The target was a YbaB/EbfC family nucleoid-associated protein from Nocardia: MHDRPISARNERILNAIAQVRGTAETTGGAVVVETDVYGTITDLRLTPAAMAVEGSRLASAISQCHQTAKGRAEAEANRIYAEMMGVSAPSEQVVESAQWEQRGSGGTIYAV

The starting design was a minibinder with two helices: MKEEILKLMKKEIEKIAKIIDRLKELAKEYPDKKEALEKLIKMLKESLNEQWKEYEKEAEKEE

A model of the two together, with the target as the first chain:
């Protein structure tokens, strides 16, 4: 395991995490959602097939895709954090860092 | 390089604004989906507001 000067490294980690995106879609691709680690939607696609779905079902599909996309972004951010901090890949229990602090200078970092 | 960062941030903000406009049109075309689409528009407007705040902070930096 290695220790190092960490101020520049932390900045690189935060920049990398700020660029992480998670994506999820419904079966068939009718709804596609992309978010950052904070759950902010960064892209959204609805196809004509999505407009044929009943409104309450469409709302549920979007909500599920949003939550799945955010979870994927959080998982990727946790992997980047562990790797860039030089920690040997722990087999389990890395999730304590799943709560991200502030998003650089001004976002909501963690909603859930 | 600050000018390039601000340009990229503005481009991302404009992407979200276009999505909001498209959702508003869909809400007119599909009244039975209007409630779901308006909720989504509200979420995107909040995202847009946060991204503009980040833009203003970056623009205030010396370099």
């Amino acid at each position: 395991m290695h220790d190092r000067p960490i101020s520049a490294r932390n900045e690189r980690i935060l920049n990398a995490i700020a660029q992480v995106r998670g994506t999820a879609e419904t079966t068939g691709g009718a709804v596609v959602v992309e978010t950052d680690v904070y759950g902010t939607i960064t892209d959204l696609r609805l196809t004509p097939a999505a407009m044929a779905v009943e409104g309450s079902r469409l709302a549920s599909a979007i909500s599920q895709c949003h939550q799945t996309a955010k979870g994927r972004a959080e998982a990727e951010a946790n992997r980047i954090y562990a790797e860039m901090m030089g920690v040997s890949a722990p087999s389990e229990q890395v999730v304590e860092s799943a709560q991200w602090e502030q998003r650089g200078s001004g976002g909501t970092i963690y909603a859930v | 390089m600050k000018e390039e960062i601000l340009k990229l941030m503005k481009k991302e903000i404009e992407k979200i604004a276009k999505i909001i406009d498209r959702l508003k049109e869909l809400a007119k075309e599909y009244p039975d989906k209007k409630e779901a689409l308006e909720k989504l528009i509200k979420m995107l407007k909040e995202s847009l507001n946060e991204q503009w705040k980040e833009y203003e902070k970056e623009a205030e930096k010396e370099e």

The site ran from the target's loop at Ile41, along the strand carrying Thr42, Asp43 and Leu44, to the stretch from Met51 to Ile62. The binder's first helix lay along the strand, while its connecting loop and second helix covered Met51 through Ile62 and reached Ile41. Every structure and binding outcome here came from a model, and none was measured. Each step was compared with the reference, the best design up to that point.

## Step 1: position 16

In our computational screen, Ile16→Leu was predicted to leave binding essentially unchanged. Both isomers packed against target Thr42, so their branching seemed to matter little. The starting design remained the reference.

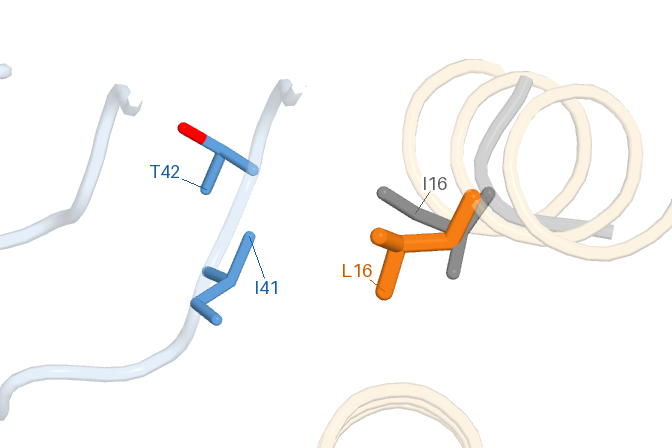
Ile16→Leu beside target Ile41 and Thr42, with the old side chain gray, the new one orange and target residues blue. Only one of the repeated predictions is pictured each time, with dashes for its possible hydrogen bonds; the text follows the consensus of the predictions, so the two can differ.

## Step 2: positions 15, 30 and 33

The predicted effect of Lys15→Phe/Tyr30→Leu/Lys33→Val was strongly detrimental, and the set was dropped. Binder Lys15 had formed a salt bridge with target Asp43 and a hydrogen bond to the Thr42 backbone. Binder Tyr30 had rested on target Met51, and Lys33 had bonded to the backbone of Met51 and Val53. Phenylalanine and valine side chains cannot donate such bonds, but the variant could not be placed reliably and no single replacement could be blamed.

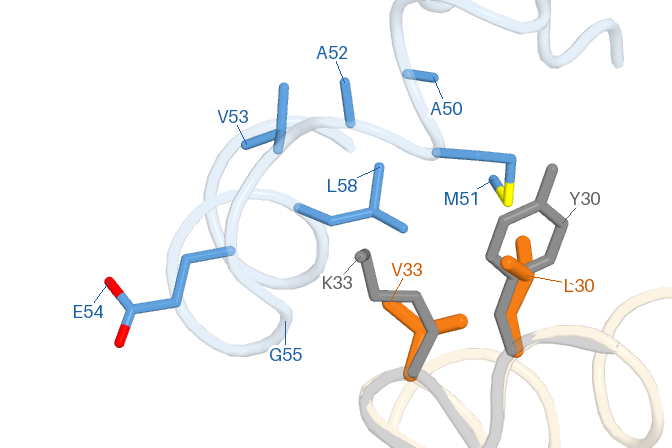
Lys33→Val and Tyr30→Leu near target Met51, Val53 and Leu58, with the variant overlaid on the earlier pose.

## Step 3: position 12

Glu12→Leu appeared to improve predicted binding and became the reference. The glutamate had made no lasting contact, whereas leucine packed on target Thr42, whose methyl group plausibly suited a nonpolar neighbor. The binder also shifted, bringing its Leu26 onto target Leu46 and taking its Ile16 off Thr42.

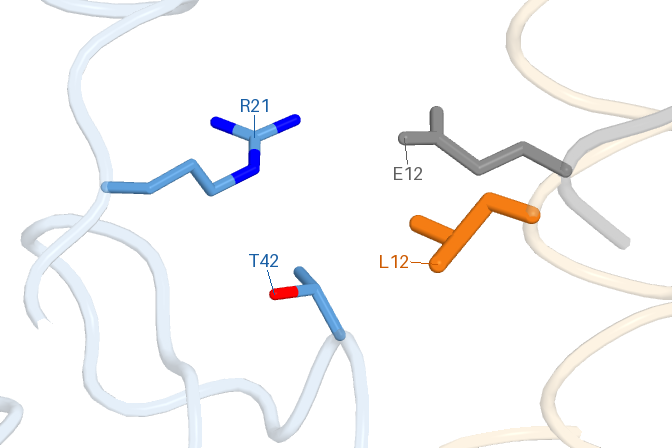
Glu12→Leu with target Arg21 and Thr42.

## Step 4: positions 39, 46 and 60

Lys39→Pro/Glu46→Lys/Glu60→Lys was predicted to strengthen binding and was carried forward. None of these second-helix positions touched the target steadily, before or after. The pose moved, however, so that binder Arg22 hydrogen-bonded to the backbone of target Leu44 and binder Ala36 met target Gly55. The benefit may have come indirectly, through helix shape or charge.

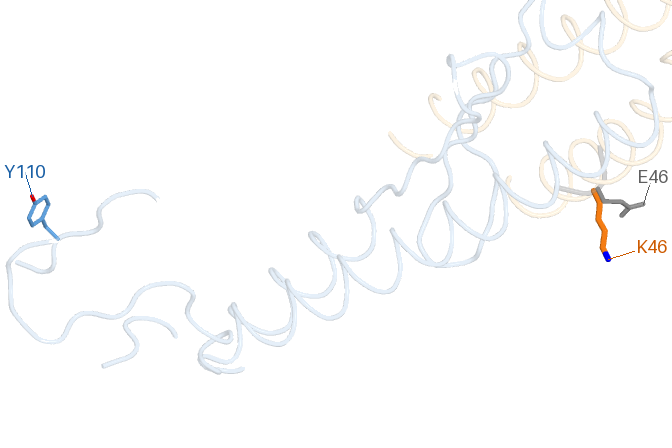
Glu46→Lys with target Tyr110.

## Step 5: positions 19, 22 and 30

The computed effect of Ile19→Asn/Arg22→Gln/Tyr30→Lys was severely unfavorable, leaving the reference in place. Binder Ile19 had covered target Asp43 and Leu44, Arg22 had bonded to the strand backbone, and Tyr30 had lain against target Met51. No dependable pose emerged. Making two packing residues polar was a likely cause, though neither was isolated here.

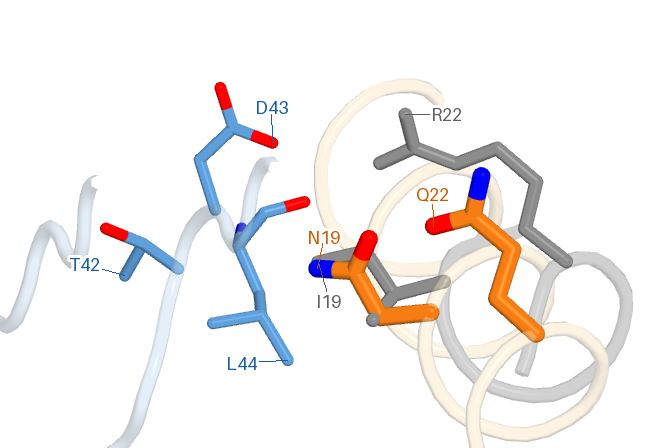
Ile19→Asn and Arg22→Gln beside target Thr42, Asp43 and Leu44.

## Step 6: positions 33, 36 and 47

Lys33→Phe/Ala36→Phe/Ser47→Thr appeared to impair modelled binding greatly and was not kept. Binder Phe33 still packed on target Met51, Gly55 and Leu58 but lacked the lysine's backbone hydrogen bonds. Binder Phe36 spread across target Gly55 and Ser56, while Thr47, like the serine, only grazed target Thr40. The binder also lost its Arg22 hydrogen bond and the contact of Met43 with target His66. Added bulk seemed a poor exchange for polar anchoring.

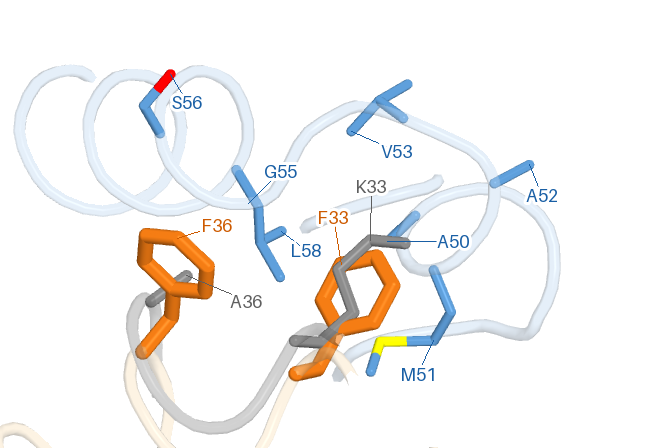
Lys33→Phe and Ala36→Phe near target Met51, Val53, Gly55 and Ser56.

## Step 7: position 30

In our screen, Tyr30→Arg was predicted to weaken binding sharply, and tyrosine stayed. The binder's loop lost its packing on target Met51, the arginine found no stable partner, and the pose shifted. Aromatic rings pair well with methionine, and a preference for that pairing would also fit the earlier sets containing leucine or lysine here.

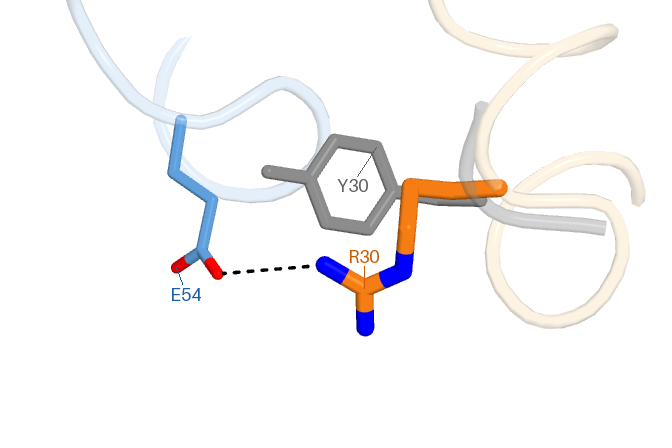
Tyr30→Arg near target Glu54, with the old binder overlaid on the new pose.

## Step 8: positions 5, 51 and 52

The predicted effect of Ile5→Met/Gln51→His/Trp52→Glu was favorable, making this the new reference. Binder Gln51 had only brushed target Thr40, but histidine both packed against it and hydrogen-bonded to it. Binder positions 5 and 52 made no steady contact either way, and Lys15 stopped packing on target Asp43. The histidine offered the most direct explanation, although it was not tested alone.

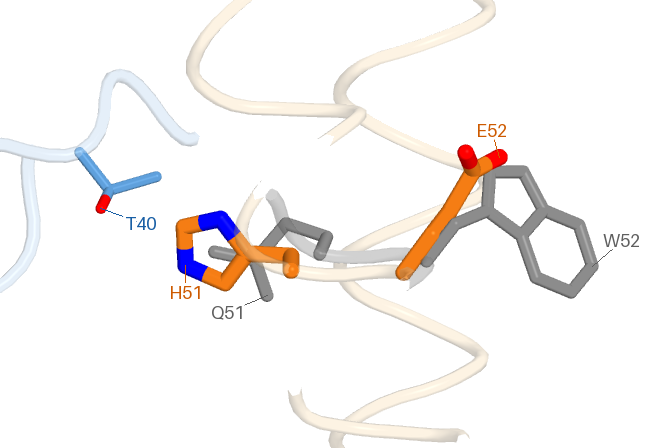
Gln51→His and Trp52→Glu with target Thr40.

## Step 9: position 22

Arg22→Glu appeared to have little effect on predicted binding and was not adopted. By now the arginine had no persistent target contact, and glutamate only skimmed target Leu44. Tolerance of a charge reversal suggested that the earlier hydrogen bond was not a fixture of this interface.

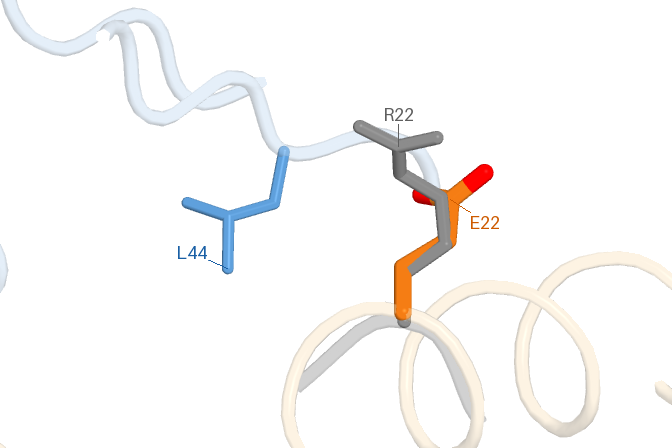
Arg22→Glu beside target Leu44.

## Step 10: positions 16, 40 and 59

Ile16→Leu/Leu40→Val/Ala59→Val was predicted to weaken binding, so the reference stood. Binder Ile16 had come to pack on target Thr40, whereas leucine only just reached Ile41. Binder Val40 still met target Ile62, and position 59 stayed out of contact. Binder His51 lost its packing on Thr40, although Lys15 regained target Asp43 and Lys33 regained Leu58. Looser coverage of Thr40 may have outweighed those gains.

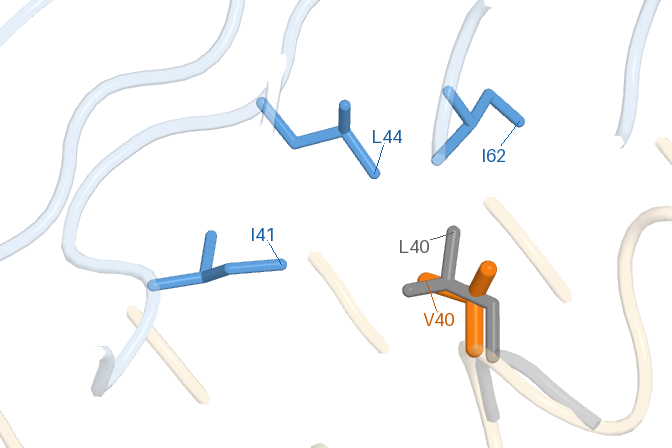
Leu40→Val among target Ile41, Leu44 and Ile62.

## Step 11: positions 12, 19 and 40

The modelled effect of Leu12→Gln/Ile19→Lys/Leu40→Ala was highly detrimental, and the set was discarded. Binder Leu12 had spanned target Thr40 and Thr42, but glutamine held neither. Binder Lys19 traded packing on target Asp43 and Leu44 for a salt bridge to Asp43, and Ala40 no longer reached target Ile62. Binder Ala36 moved from target Gly55 to Leu58 and Ala59. The new ion pair apparently could not repay so much lost nonpolar contact.

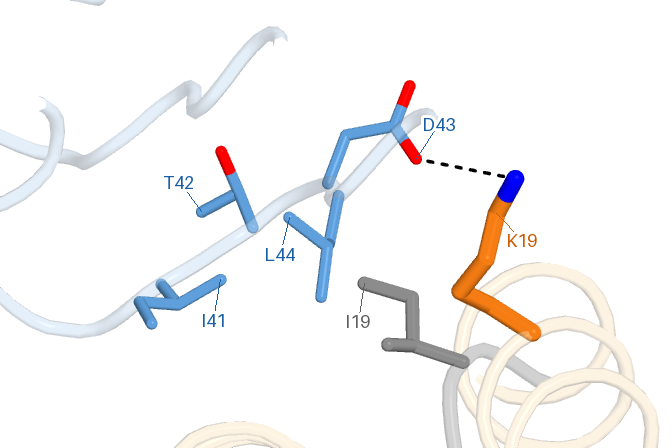
Ile19→Lys beside target Thr42, Asp43 and Leu44.

## Step 12: positions 15, 40 and 44

Lys15→Arg/Leu40→Ile/Leu44→Phe appeared to impair predicted binding severely and was set aside. Binder Arg15 lost the hydrogen bond to the target's Thr42 backbone, and Ile40 scarcely reached target Ile62. Binder Phe44 kept target Ile41 and added target Leu44, but the binder's Leu12, Lys33 and Met43 all lost packing. These conservative replacements together seemed to disturb a close fit.

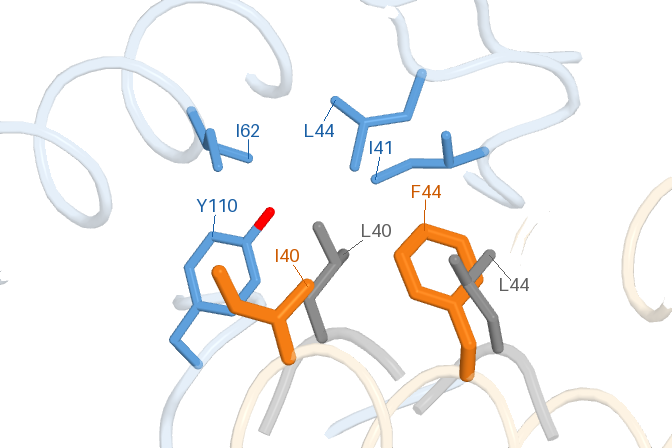
Leu40→Ile and Leu44→Phe among target Ile41, Leu44 and Ile62.

## Step 13: position 12

In our screen, Leu12→His was predicted to weaken binding greatly, and leucine was retained. Histidine kept target Thr42 but lost Thr40, while binder Lys15 resumed packing on target Asp43. That modest change did not fully explain so large a drop, but the results with glutamate, glutamine and histidine all fitted a preference for a nonpolar side chain here.

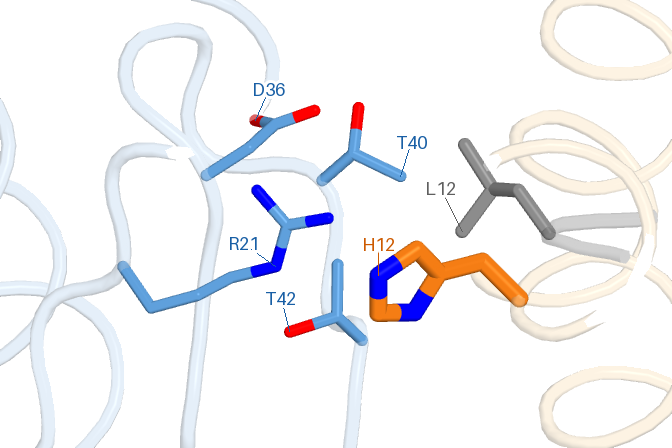
Leu12→His with target Arg21, Asp36, Thr40 and Thr42.

## Step 14: positions 16, 19 and 44

The predicted effect of Ile16→Lys/Ile19→Phe/Leu44→Lys was strongly unfavorable, and the reference was unchanged. The original side chains had covered target Thr40, Ile41, Asp43 and Leu44. The variant had no trustworthy placement, perhaps because it introduced charges and a bulky ring into this aliphatic patch.

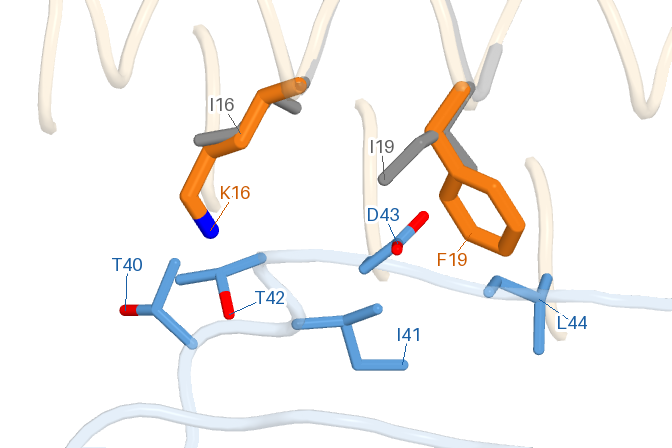
Ile19→Phe and Ile16→Lys along target Thr40 to Leu44, with the variant overlaid on the earlier pose.

## Step 15: positions 15, 33 and 36

Lys15→Arg/Lys33→Arg/Ala36→His appeared to impair computed binding heavily and was not kept. This time binder Arg15 preserved the bond to target Thr42 and paired with Glu34, but approached the like-charged target Arg21. Binder Arg33 held target Met51 while losing the Val53 hydrogen bond and Gly55 packing. Binder His36 stayed on Gly55, Leu37 gained target Met51, and Met43 left target His66. Repulsion and weaker anchoring could both have contributed.

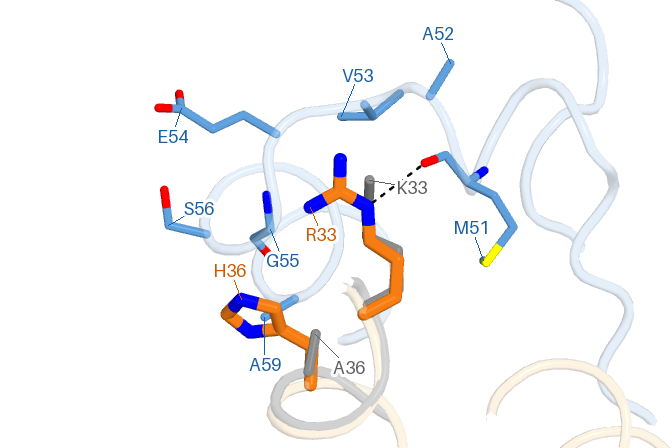
Lys33→Arg and Ala36→His near target Met51, Val53 and Gly55.

## Step 16: positions 1, 15 and 36

Met1→Tyr/Lys15→Ile/Ala36→Glu was predicted to weaken binding drastically and was dropped. Binder Met1 had packed on target Glu11, Lys15 had bonded to the Thr42 backbone, and Ala36 had sat against Gly55. No convincing pose was found. Isoleucine could not supply that bond and glutamate may have crowded the glycine, but their effects were inseparable.

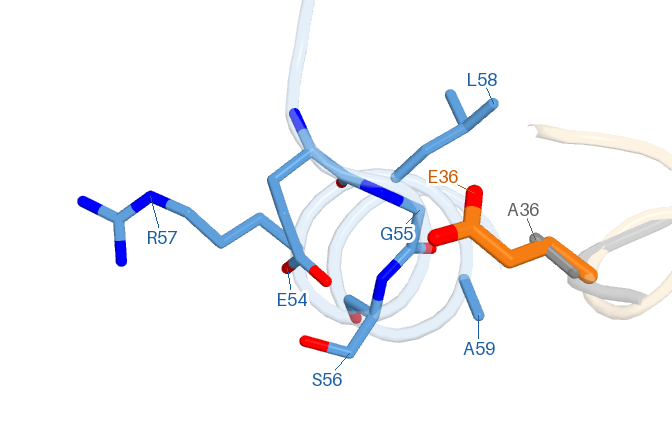
Ala36→Glu near target Glu54, Gly55 and Ser56, with the variant overlaid on the earlier pose.

## The final design

The best design came from step 8 and carried Ile5→Met/Glu12→Leu/Lys39→Pro/Glu46→Lys/Gln51→His/Trp52→Glu/Glu60→Lys. It was predicted to bind far better than the start, with a confidently modelled interface.

Its sequence was: MKEEMLKLMKKLIEKIAKIIDRLKELAKEYPDKKEALEPLIKMLKKSLNEHEKEYEKEAKKEE

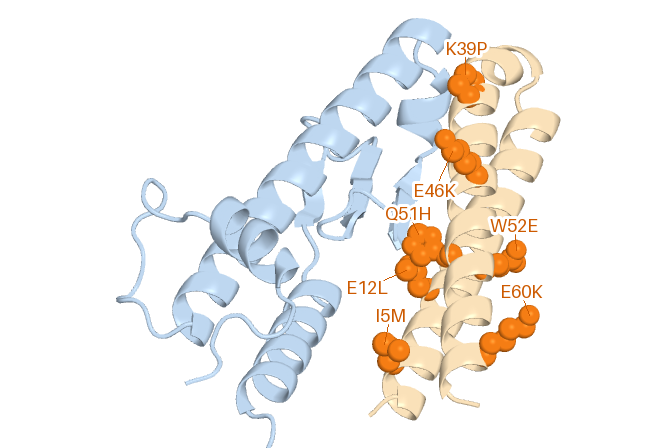
The final complex, with the target pale blue, the binder pale orange and side chains that differ from the start as orange spheres.

The predictions favored aliphatic coverage of the target's strand and adjoining loop, with binder Leu12 over Thr40 and Thr42, Ile16 on Thr40, Ile19 and Leu23 on Leu44, and Leu26 on Leu46. From the second helix, binder Leu40, Met43 and Leu44 met target Ile62, His66 and Ile41, respectively. Single replacements gave the clearest support to a nonpolar residue at binder position 12 and an aromatic one at 30, against target Met51, while position 22 tolerated either charge.

The evidence elsewhere came from combined replacements and was less certain. It favored binder lysines at 15 and 33 bonding to the target's backbone, histidine at 51 engaging Thr40, and a small residue at 36 facing Gly55. On these predictions, the things to avoid were polar or charged residues in the packing positions, shortening Leu40, adding bulk opposite Gly55, and replacing either anchoring lysine, even with arginine.